# Mutations at the interface of an antibody Fv and a bifunctional nuclease family protein

Target sequence: MVQVTIERVGLDSTTDQGVIILADLSKTTIIPIWVRTLEASAIALPLQGVVPPRPLTHDLLLEVIKKLGAKVVMVLIRELKDEVFYASLVLDVDGEREEIDCRPSDAMALALRAEAPIYVADSVIMEAGIPAEDSQIQ

Starting antibody Fv: VH: QVQLQQWGAGLLKPSETLSLTCAVYGGTLFLYYWSWIRQPPGKGLEWIGEINYGGKTSYNPSLKSRVTMSVDTSKNQFSLKVSSVTAADTAVYFCARDLFGGGGFEVWGKGTTVTVSS VL: QSVLTQPPSASGTPGQRVSISCSGSSSNSRYYFVWWYQQLPGTAPKLLIFLNNKRPSGVPDRFSGSKSGTSASLAISGLRSEDEADYYCAASESGVGTVVFGTGTKVTVL

The predicted pose of the binder on its target:
């Protein structure tokens, strides 16, 4: 699996979709993930430096995780199947790793708030990645 | 349908501060990036900078020392200031909405001509 | 320092195909998405192509874009007199948010 960062979150106003642009740490590959606008907004808030006056769902969820004594260790976008991306939220609960299935958008929204690393499985990169080296032309 | 209306002083003396405002109608500032672009007479387009809903900015390095952008979310507006203007700042100035903050300006203002006298 | 180089001019007769290149000035520049603009005299630019090859609603399908590496191309098939305009590419360097416009191409219909 490869660690990634969220480079951009944007809107395609013609299709009512958001796009999340992920890149590996060396910026040699990007992985675009299309999501619904509401899903994109949950990721965009922390990226755009917007602090809501009241905690929103993902703020509350992180607080609940912390109050129960757990820690967000990482998130993994683990599978692309039939054009659907699947993600795992990985928690540490009293020294044990717990894996929870979730949407990539929820995983990324939590990872940003928790300052946890985001990973993408090699199989997802092979299927959805856009490598810069394949496109070098003088 | 989103529309951008822009205004500001069009005639300046050297050393003055250029100040322009862009109002957004029929849309939200959130999720988008908002830019100023200028075009000197007979020349190409130059990106000045971008700002998002939260007030985070990115500026053209060649202009960064003189440029300040701001956003007023209560008025659905964003603004540009360019300090210490010279004749080189004479241009048509456009505000624009950017899809991804990467140069995808889908909606443009009509432009404001700014002339810096000698 | 990133520069997007375009030919200063291109021309064709009605019905011909015209292509405009857009090239990064450095092998170290990485532009994943390229945008194209049409600017008619005295007007604001209009978005023709987004995300390398996608057309906004209302843009005729005779406009097409492609990208290979640091190089991109806009093609106008079935050239019409109304296509006489200036054309600009644009891109952002990955991870910095800085936008660069191409040098511009004046298309003339003969």
């Amino acid at each position: 699996m490869v660690q990634v960062t969220i480079e951009r979150v944007g809107l395609d106003s013609t299709t009512d979709q958001g796009v999340i642009i992920l890149a590996d740490l060396s910026k040699t590959t990007i992985i675009p993930i299309w999501v619904r606008t509401l899903e994109a907004s949950a990721i965009a808030l922390p990226l755009q430096g917007v602090v809501p006056p009241r905690p929103l769902t993902h703020d509350l969820l992180l607080e609940v995780i912390k109050k129960l004594g757990a820690k967000v260790v990482m998130v993994l976008i683990r599978e692309l199947k039939d054009e659907v991306f699947y993600a795992s939220l990985v928690l540490d609960v009293d020294g044990e790793r717990e894996e929870i299935d979730c949407r990539p958008s929820d995983a990324m929204a939590l990872a940003l708030r928790a300052e946890a690393p985001i990973y993408v499985a090699d199989s997802v990169i092979m299927e959805a990645g856009i490598p810069a080296e394949d496109s070098q032309i003088q | 349908q989103v529309q951008l209306q822009q205004w500001g002083a069009g005639l300046l003396k050297p050393s003055e501060t250029l100040s322009l405002t862009c109002a957004v109608y029929g849309g939200t500032l959130f999720l988008y990036y908002w830019s100023w672009i200028r075009q000197p007479p007979g020349k190409g387009l130059e990106w000045i900078g971008e700002i998002n809903y939260g007030g985070k900015t990115s500026y053209n390095p060649s202009l960064k020392s003189r440029v300040t952008m701001s956003v007023d979310t209560s008025k659905n507006q964003f603004s540009l200031k360019v300090s210490s203007v010279t004749a080189a700042d004479t241009a048509v100035y456009f505000c624009a909405r950017d899809l991804f903050g990467g140069g995808g300006f889908e909606v443009w203002g009509k432009g404001t001509t700014v002339t810096v006298s000698s | 320092q990133s520069v997007l180089t375009q030919p200063p001019s291109a021309s064709g007769t009605p019905g011909q195909r015209v292509s405009i290149s857009c090239s990064g000035s450095s092998s170290n520049s990485r532009y994943y998405f390229v945008w194209w603009y049409q600017q008619l005299p005295g007007t604001a630019p209009k978005l023709l192509i987004f995300l390398n090859n996608k057309r906004p609603s209302g843009v005729p399908d005779r406009f097409s874009g492609s990208k290979s590496g640091t190089s991109a191309s806009l093609a106008i098939s079935g050239l019409r007199s109304e296509d006489e305009a200036d054309y600009y590419c644009a891109a952002s360097e990955s991870g910095v948010g800085t936008v660069v416009f191409g040098t511009g191409t004046k298309v003339t219909v003969l």

The target was a bifunctional nuclease family protein from Bacillota, or possibly one domain of it. Binder residues are labelled HC (heavy chain) or LC (light chain), and unlabelled residues belong to the target. Numbering is sequential along each chain shown.

The site centred on a target strand running through R8, L11 and D12 into a loop at S13. The HC loops covered this stretch and a helix bearing S41, L45 and Q48, while the LC loops met a hydrophobic patch formed by I21, I30 and W34. All structures and binding effects were computed rather than measured. Each mutant was made from the best design so far and compared with it.

## The heavy chain along the central strand

The first mutant combined Y to S at HC position 33 with E to D at HC position 50. Against the target, this form was predicted to perform far worse than the starting design. HC E50 had formed a salt bridge with R8, while HC Y33 had only grazed R8, V9 and Q48. The mutant could not be placed reliably. The shorter aspartate may have fallen short of R8, although losing the ring could also have mattered.

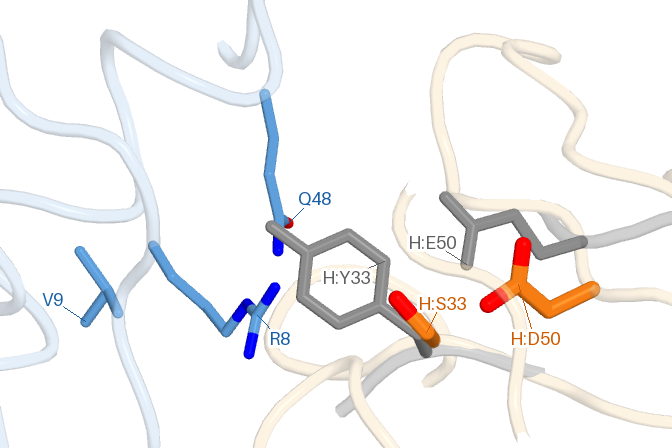
Y to S at HC position 33 and E to D at HC position 50 near R8, V9 and Q48, with old side chains gray, new ones orange and target residues blue. Each close-up shows one of several predicted models, with close polar atoms joined by dashes; the discussion ignores those that don't recur across predictions.

In the presence of L to E at HC position 99 and F to D at HC position 100, predicted binding appeared greatly diminished. HC L99 had shared a backbone hydrogen bond with L11, and HC F100 had rested against G10 and V19. No dependable complex emerged, plausibly because two carboxylates are costly to bury against a largely nonpolar surface.

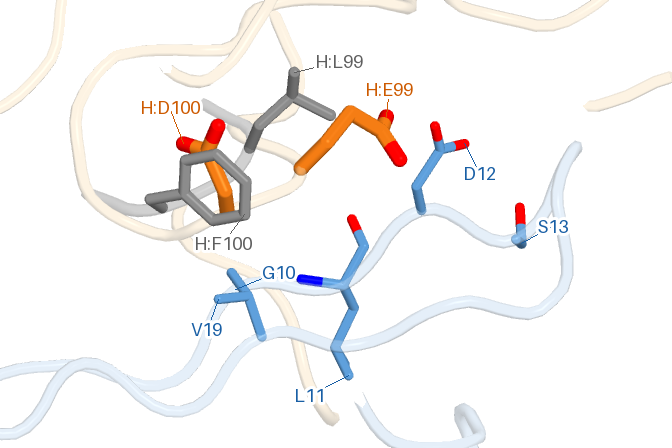
L to E at HC position 99 and F to D at HC position 100, with G10, L11 and V19.

The binder was next changed by Y to E at HC position 32. What followed was a large enhancement of predicted binding. The tyrosine had leaned on L11, whereas the glutamate hydrogen-bonded to both the backbone and side chain of S13. A carboxylate is a good acceptor, which probably suited this loop. The binder also shifted: HC L31 reached L45, and the backbones of HC L31 and HC Y53 bonded to Q48, while HC F30 left S41 and HC L99 lost its bond to L11. This mutant became the best design so far.

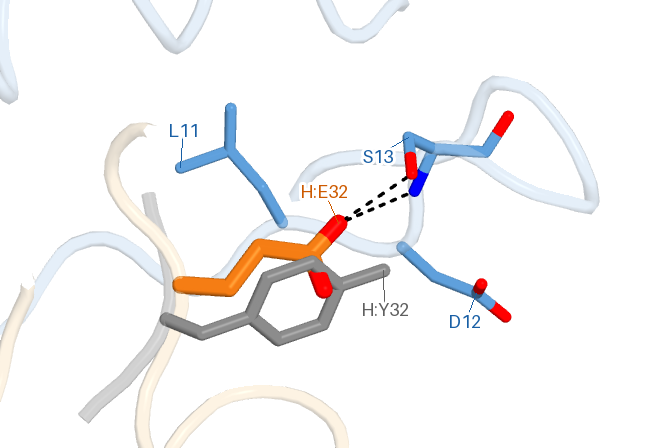
Y to E at HC position 32, with L11, D12 and S13.

## The flanks of the site

The variant with S to L at LC position 29 and Y to I at LC position 32 was predicted to bind about as strongly as the best design so far. LC position 29 had no lasting contact in either form. LC Y32 had lain against I30 and A132, while the isoleucine only brushed I30, suggesting that the ring's packing was dispensable. Neither mutation was kept.

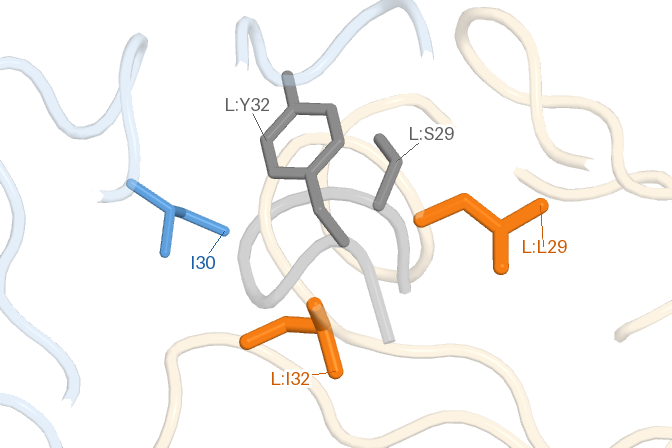
S to L at LC position 29 and Y to I at LC position 32, with I30.

With Y to N at HC position 53, the modelled association seemed to deteriorate sharply. HC Y53 had covered V50 and bonded to Q48 through its backbone. Asparagine could in principle keep that bond, so the lack of a credible complex may have reflected the missing ring.

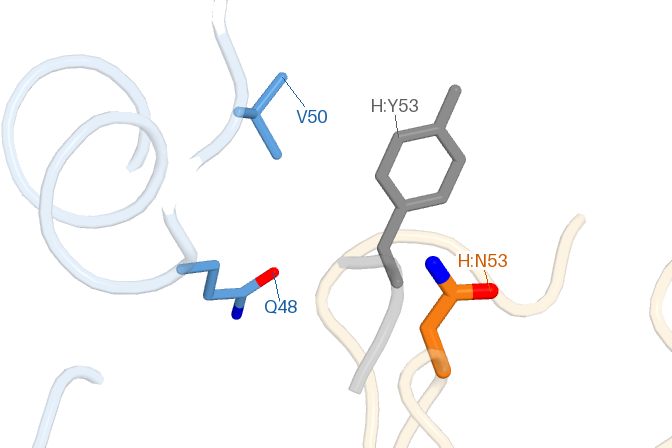
Y to N at HC position 53, with Q48 and V50.

Against the target, the form with S to L at LC position 26 was predicted to perform worse than the best design so far. The serine had no steady partner, and the leucine gained a backbone hydrogen bond with S135. However, HC F100 lost G10 and Q17, and LC Y32 lost A132. A new bond at the rim apparently did not repay the lost packing.

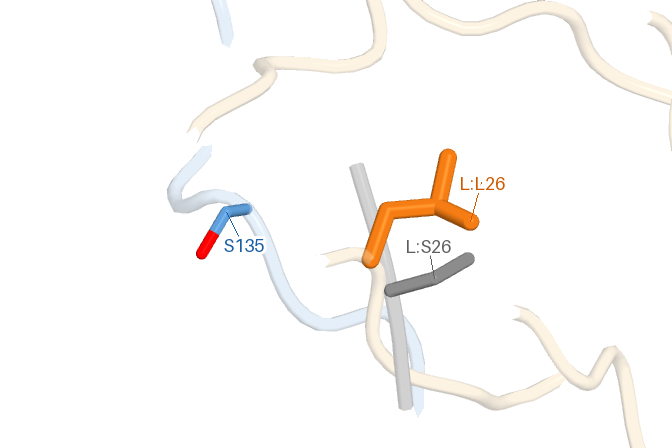
S to L at LC position 26, with S135.

In the presence of F to I at LC position 33, computed binding appeared diminished. The ring had touched I21 and P32, whereas isoleucine met I30. HC F100 again lost G10 and Q17, and HC E106 came near the similarly charged D12. The smaller, branched side chain may have altered how the neighbouring HC loop sat.

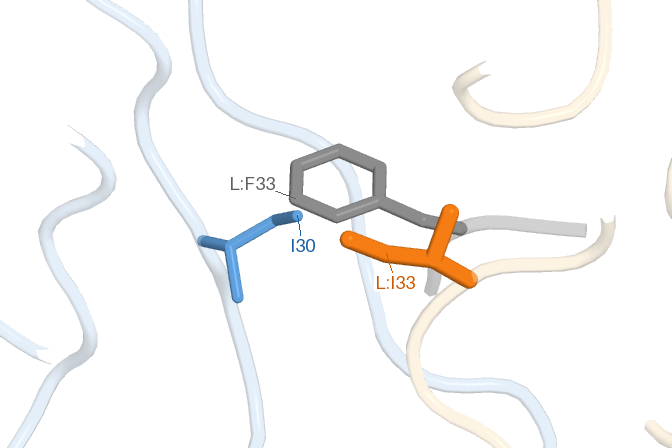
F to I at LC position 33, with I30.

The binder was then changed by R to Q at HC position 97 and F to K at LC position 33. Severe impairment of predicted binding followed. HC R97 had formed a salt bridge with D12, which neutral glutamine could not reproduce, and lysine put a charge where LC F33 had met I21 and P32. Either could explain why no reliable complex was found.

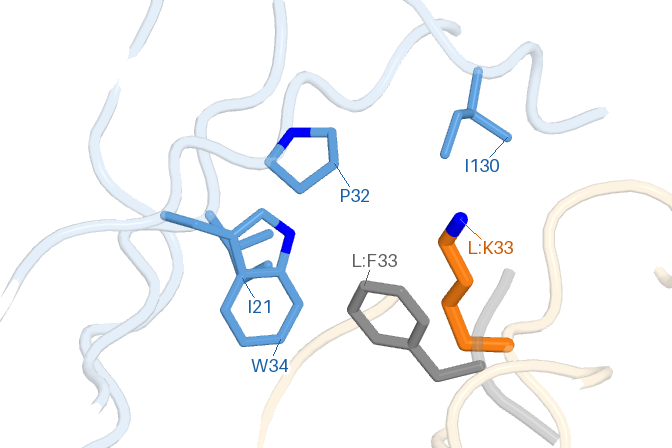
F to K at LC position 33, with I21, P32, W34 and I130.

## The heavy chain between strand and helix

The variant with E to Y at HC position 32 and F to Y at HC position 100 was expected to bind far less strongly. The restored HC Y32 touched L11 and bonded to the S13 side chain, but not its backbone. HC F100 had nestled among G10, L11, D12, Q17, G18, V19 and W34; tyrosine gained a hydrogen bond to D12 but lost Q17, G18 and W34. The binder shifted, breaking the backbone bonds from HC Y53 and HC G54 to Q48. Undoing the earlier gain could account for this outcome, so the effect of the added hydroxyl at HC position 100 remained unclear.

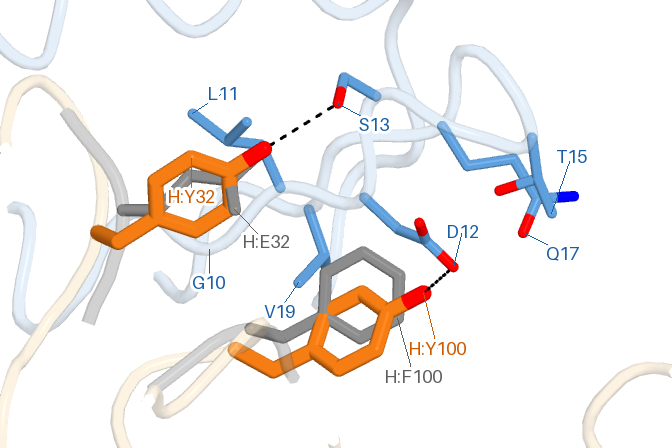
E to Y at HC position 32 and F to Y at HC position 100, with L11, D12, S13 and Q17.

With L to I at HC position 31, the predicted association seemed to deteriorate greatly. Leucine had fitted among L11, S41, A44 and L45, its backbone bonded to Q48. The isoleucine mutant had no trustworthy placement. Since these isomers differ in where they branch, shape probably mattered here beyond hydrophobicity.

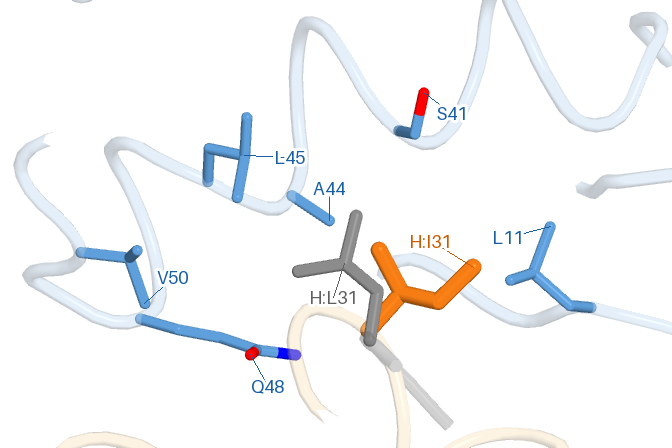
L to I at HC position 31, with L11, S41, A44, L45 and Q48.

Against the target, the form with F to Y at HC position 30 and Y to R at HC position 33 was predicted to perform far worse than the best design so far. HC F30 had touched L45, while HC Y33 had lain along R8 and bonded to the V9 backbone. The new contacts could not be resolved. Repulsion between HC R33 and R8 was one possible cause, and a hydroxyl near L45 another.

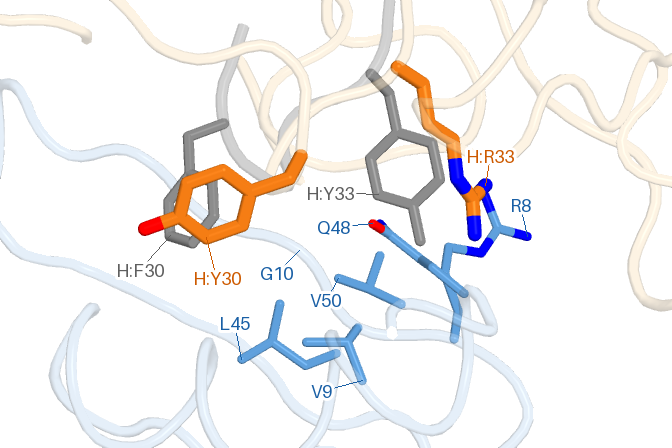
F to Y at HC position 30 and Y to R at HC position 33, with R8, V9 and L45.

## CDR-L1, CDR-H3 and their neighbours

In the presence of S to I at LC position 29 and R to G at LC position 30, modelled binding appeared much diminished. LC S29 had lacked a stable contact, but LC R30 had bonded to the K27 backbone and touched A132. No convincing complex remained. Since LC position 29 had tolerated leucine, glycine was the likelier cause, as it removed a side chain and perhaps loosened the loop.

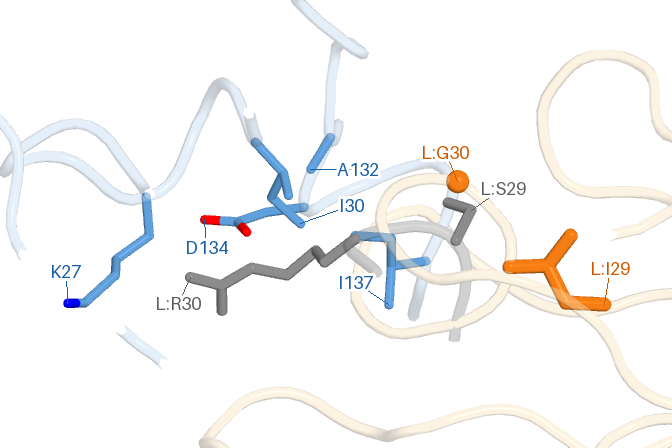
S to I at LC position 29 and R to G at LC position 30, with K27, I30 and A132.

The binder was next changed by E to R at HC position 32 and R to K at HC position 97. What followed for predicted binding was major impairment. HC R32 lay against L11 without the S13 bonds, and HC K97 bonded to the L11 backbone instead of pairing with D12. As the binder shifted, HC E106 approached D12, HC G54 lost Q48, and HC F100 lost Q17 and W34. Positive charge alone apparently could not secure the D12 salt bridge.

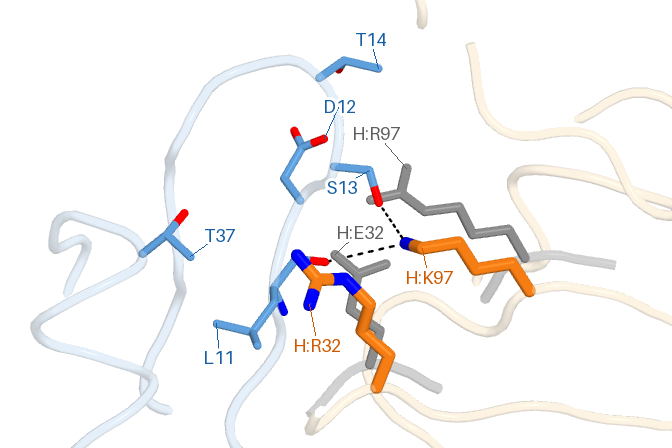
E to R at HC position 32 and R to K at HC position 97, with L11, D12 and S13.

The variant with F to L at HC position 100 and R to G at LC position 30 was predicted to bind much less strongly. Its position on the target was uncertain. Leucine may have underfilled the space between G10, V19 and W34, but the accompanying loss of LC R30, with its contacts to K27 and A132, prevented a clean assignment.

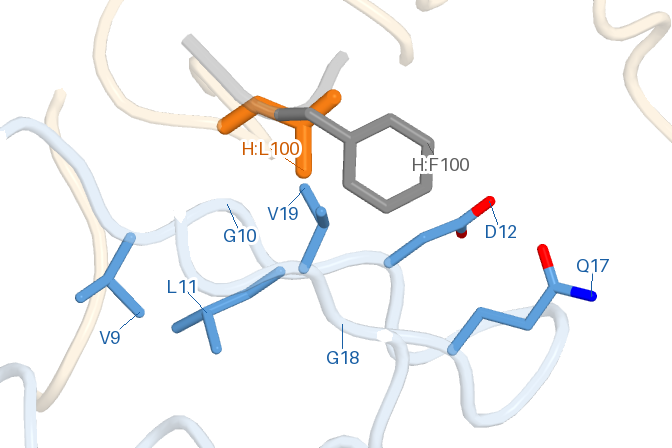
F to L at HC position 100, with G10, D12, Q17 and V19.

With F to R at HC position 100 and R to S at LC position 30, the computed association seemed to deteriorate steeply. Again no bound arrangement could be trusted. Arginine brought charge to the ring's snug site, and serine was probably too short to reach the K27 backbone. Their effects could not be separated.

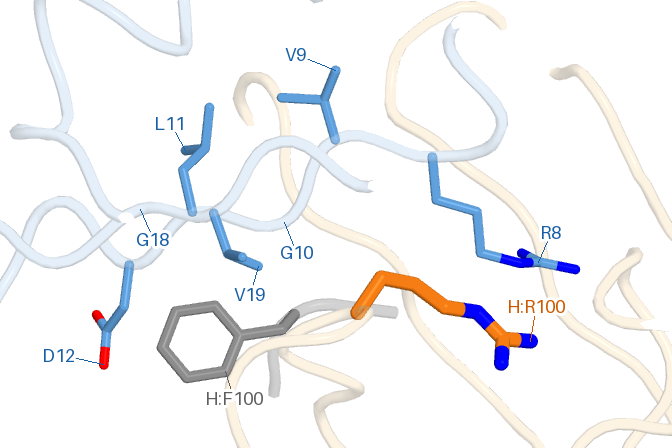
F to R at HC position 100, with R8, G10, D12 and V19.

## The light chain beside W34

Against the target, the form with Y to F at LC position 31 and L to F at LC position 51 was predicted to perform better than the best design so far. LC position 31 made no persistent contact before or after, and LC position 51 met W34 in both forms. A phenyl ring may have matched the flat tryptophan better, but the contacts did not establish which mutation helped. Both were carried forward.

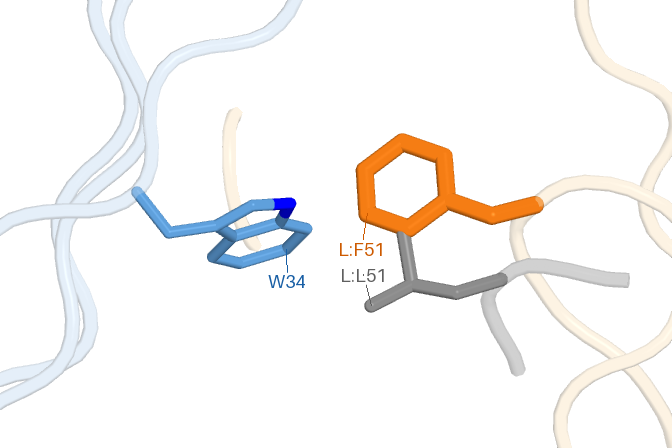
L to F at LC position 51, with W34.

In the presence of F to W at LC position 51, predicted binding appeared greatly diminished. Tryptophan kept W34 and added I21, and HC F30 gained L45, yet HC E32 lost both hydrogen bonds to S13. The larger ring may have nudged the binder enough to break polar contacts elsewhere.

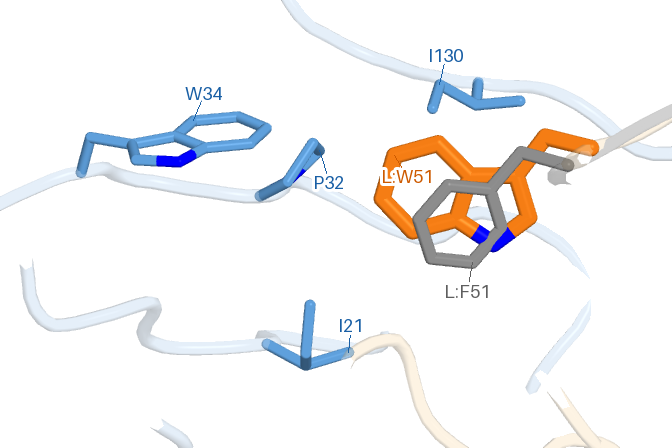
F to W at LC position 51, with I21, P32, W34 and I130.

## The whole interface

The best design overall carried Y to E at HC position 32, Y to F at LC position 31 and L to F at LC position 51. It was predicted to bind far better than the start, with a confidently modelled interface.

Final sequence: VH: QVQLQQWGAGLLKPSETLSLTCAVYGGTLFLEYWSWIRQPPGKGLEWIGEINYGGKTSYNPSLKSRVTMSVDTSKNQFSLKVSSVTAADTAVYFCARDLFGGGGFEVWGKGTTVTVSS VL: QSVLTQPPSASGTPGQRVSISCSGSSSNSRFYFVWWYQQLPGTAPKLLIFFNNKRPSGVPDRFSGSKSGTSASLAISGLRSEDEADYYCAASESGVGTVVFGTGTKVTVL

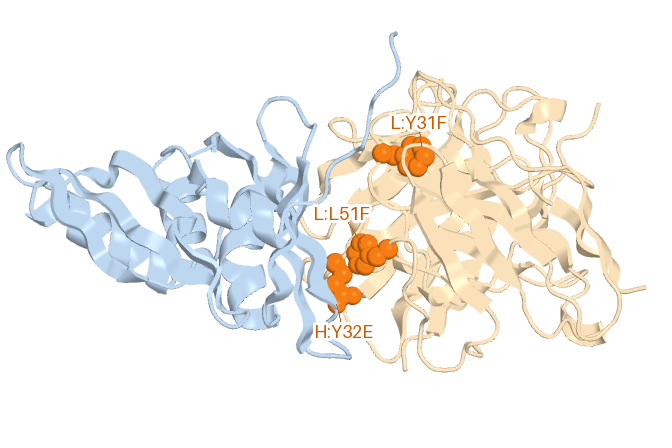
The final complex, with the target pale blue, the binder pale orange and side chains that differ from the start as orange spheres.

Along the central strand, the predictions favored glutamate at HC position 32 to bond with S13, despite the nearby negative charge of D12. Around the helix, they favored leucine's shape at HC position 31 and a ring at HC position 53. On the hydrophobic patch, they preferred phenylalanine to isoleucine at LC position 33 and to tryptophan at LC position 51.

With less certainty, because the mutations came in pairs, the predictions favored keeping the nonpolar ring of HC F100, the tyrosine at HC position 33, the arginine at LC position 30, and the salt bridges from HC E50 to R8 and HC R97 to D12. They disfavored charges in place of packed rings, shortened salt-bridge partners, and extra bulk that gained a local contact while disturbing the heavy chain's hold on the strand and the S13 loop.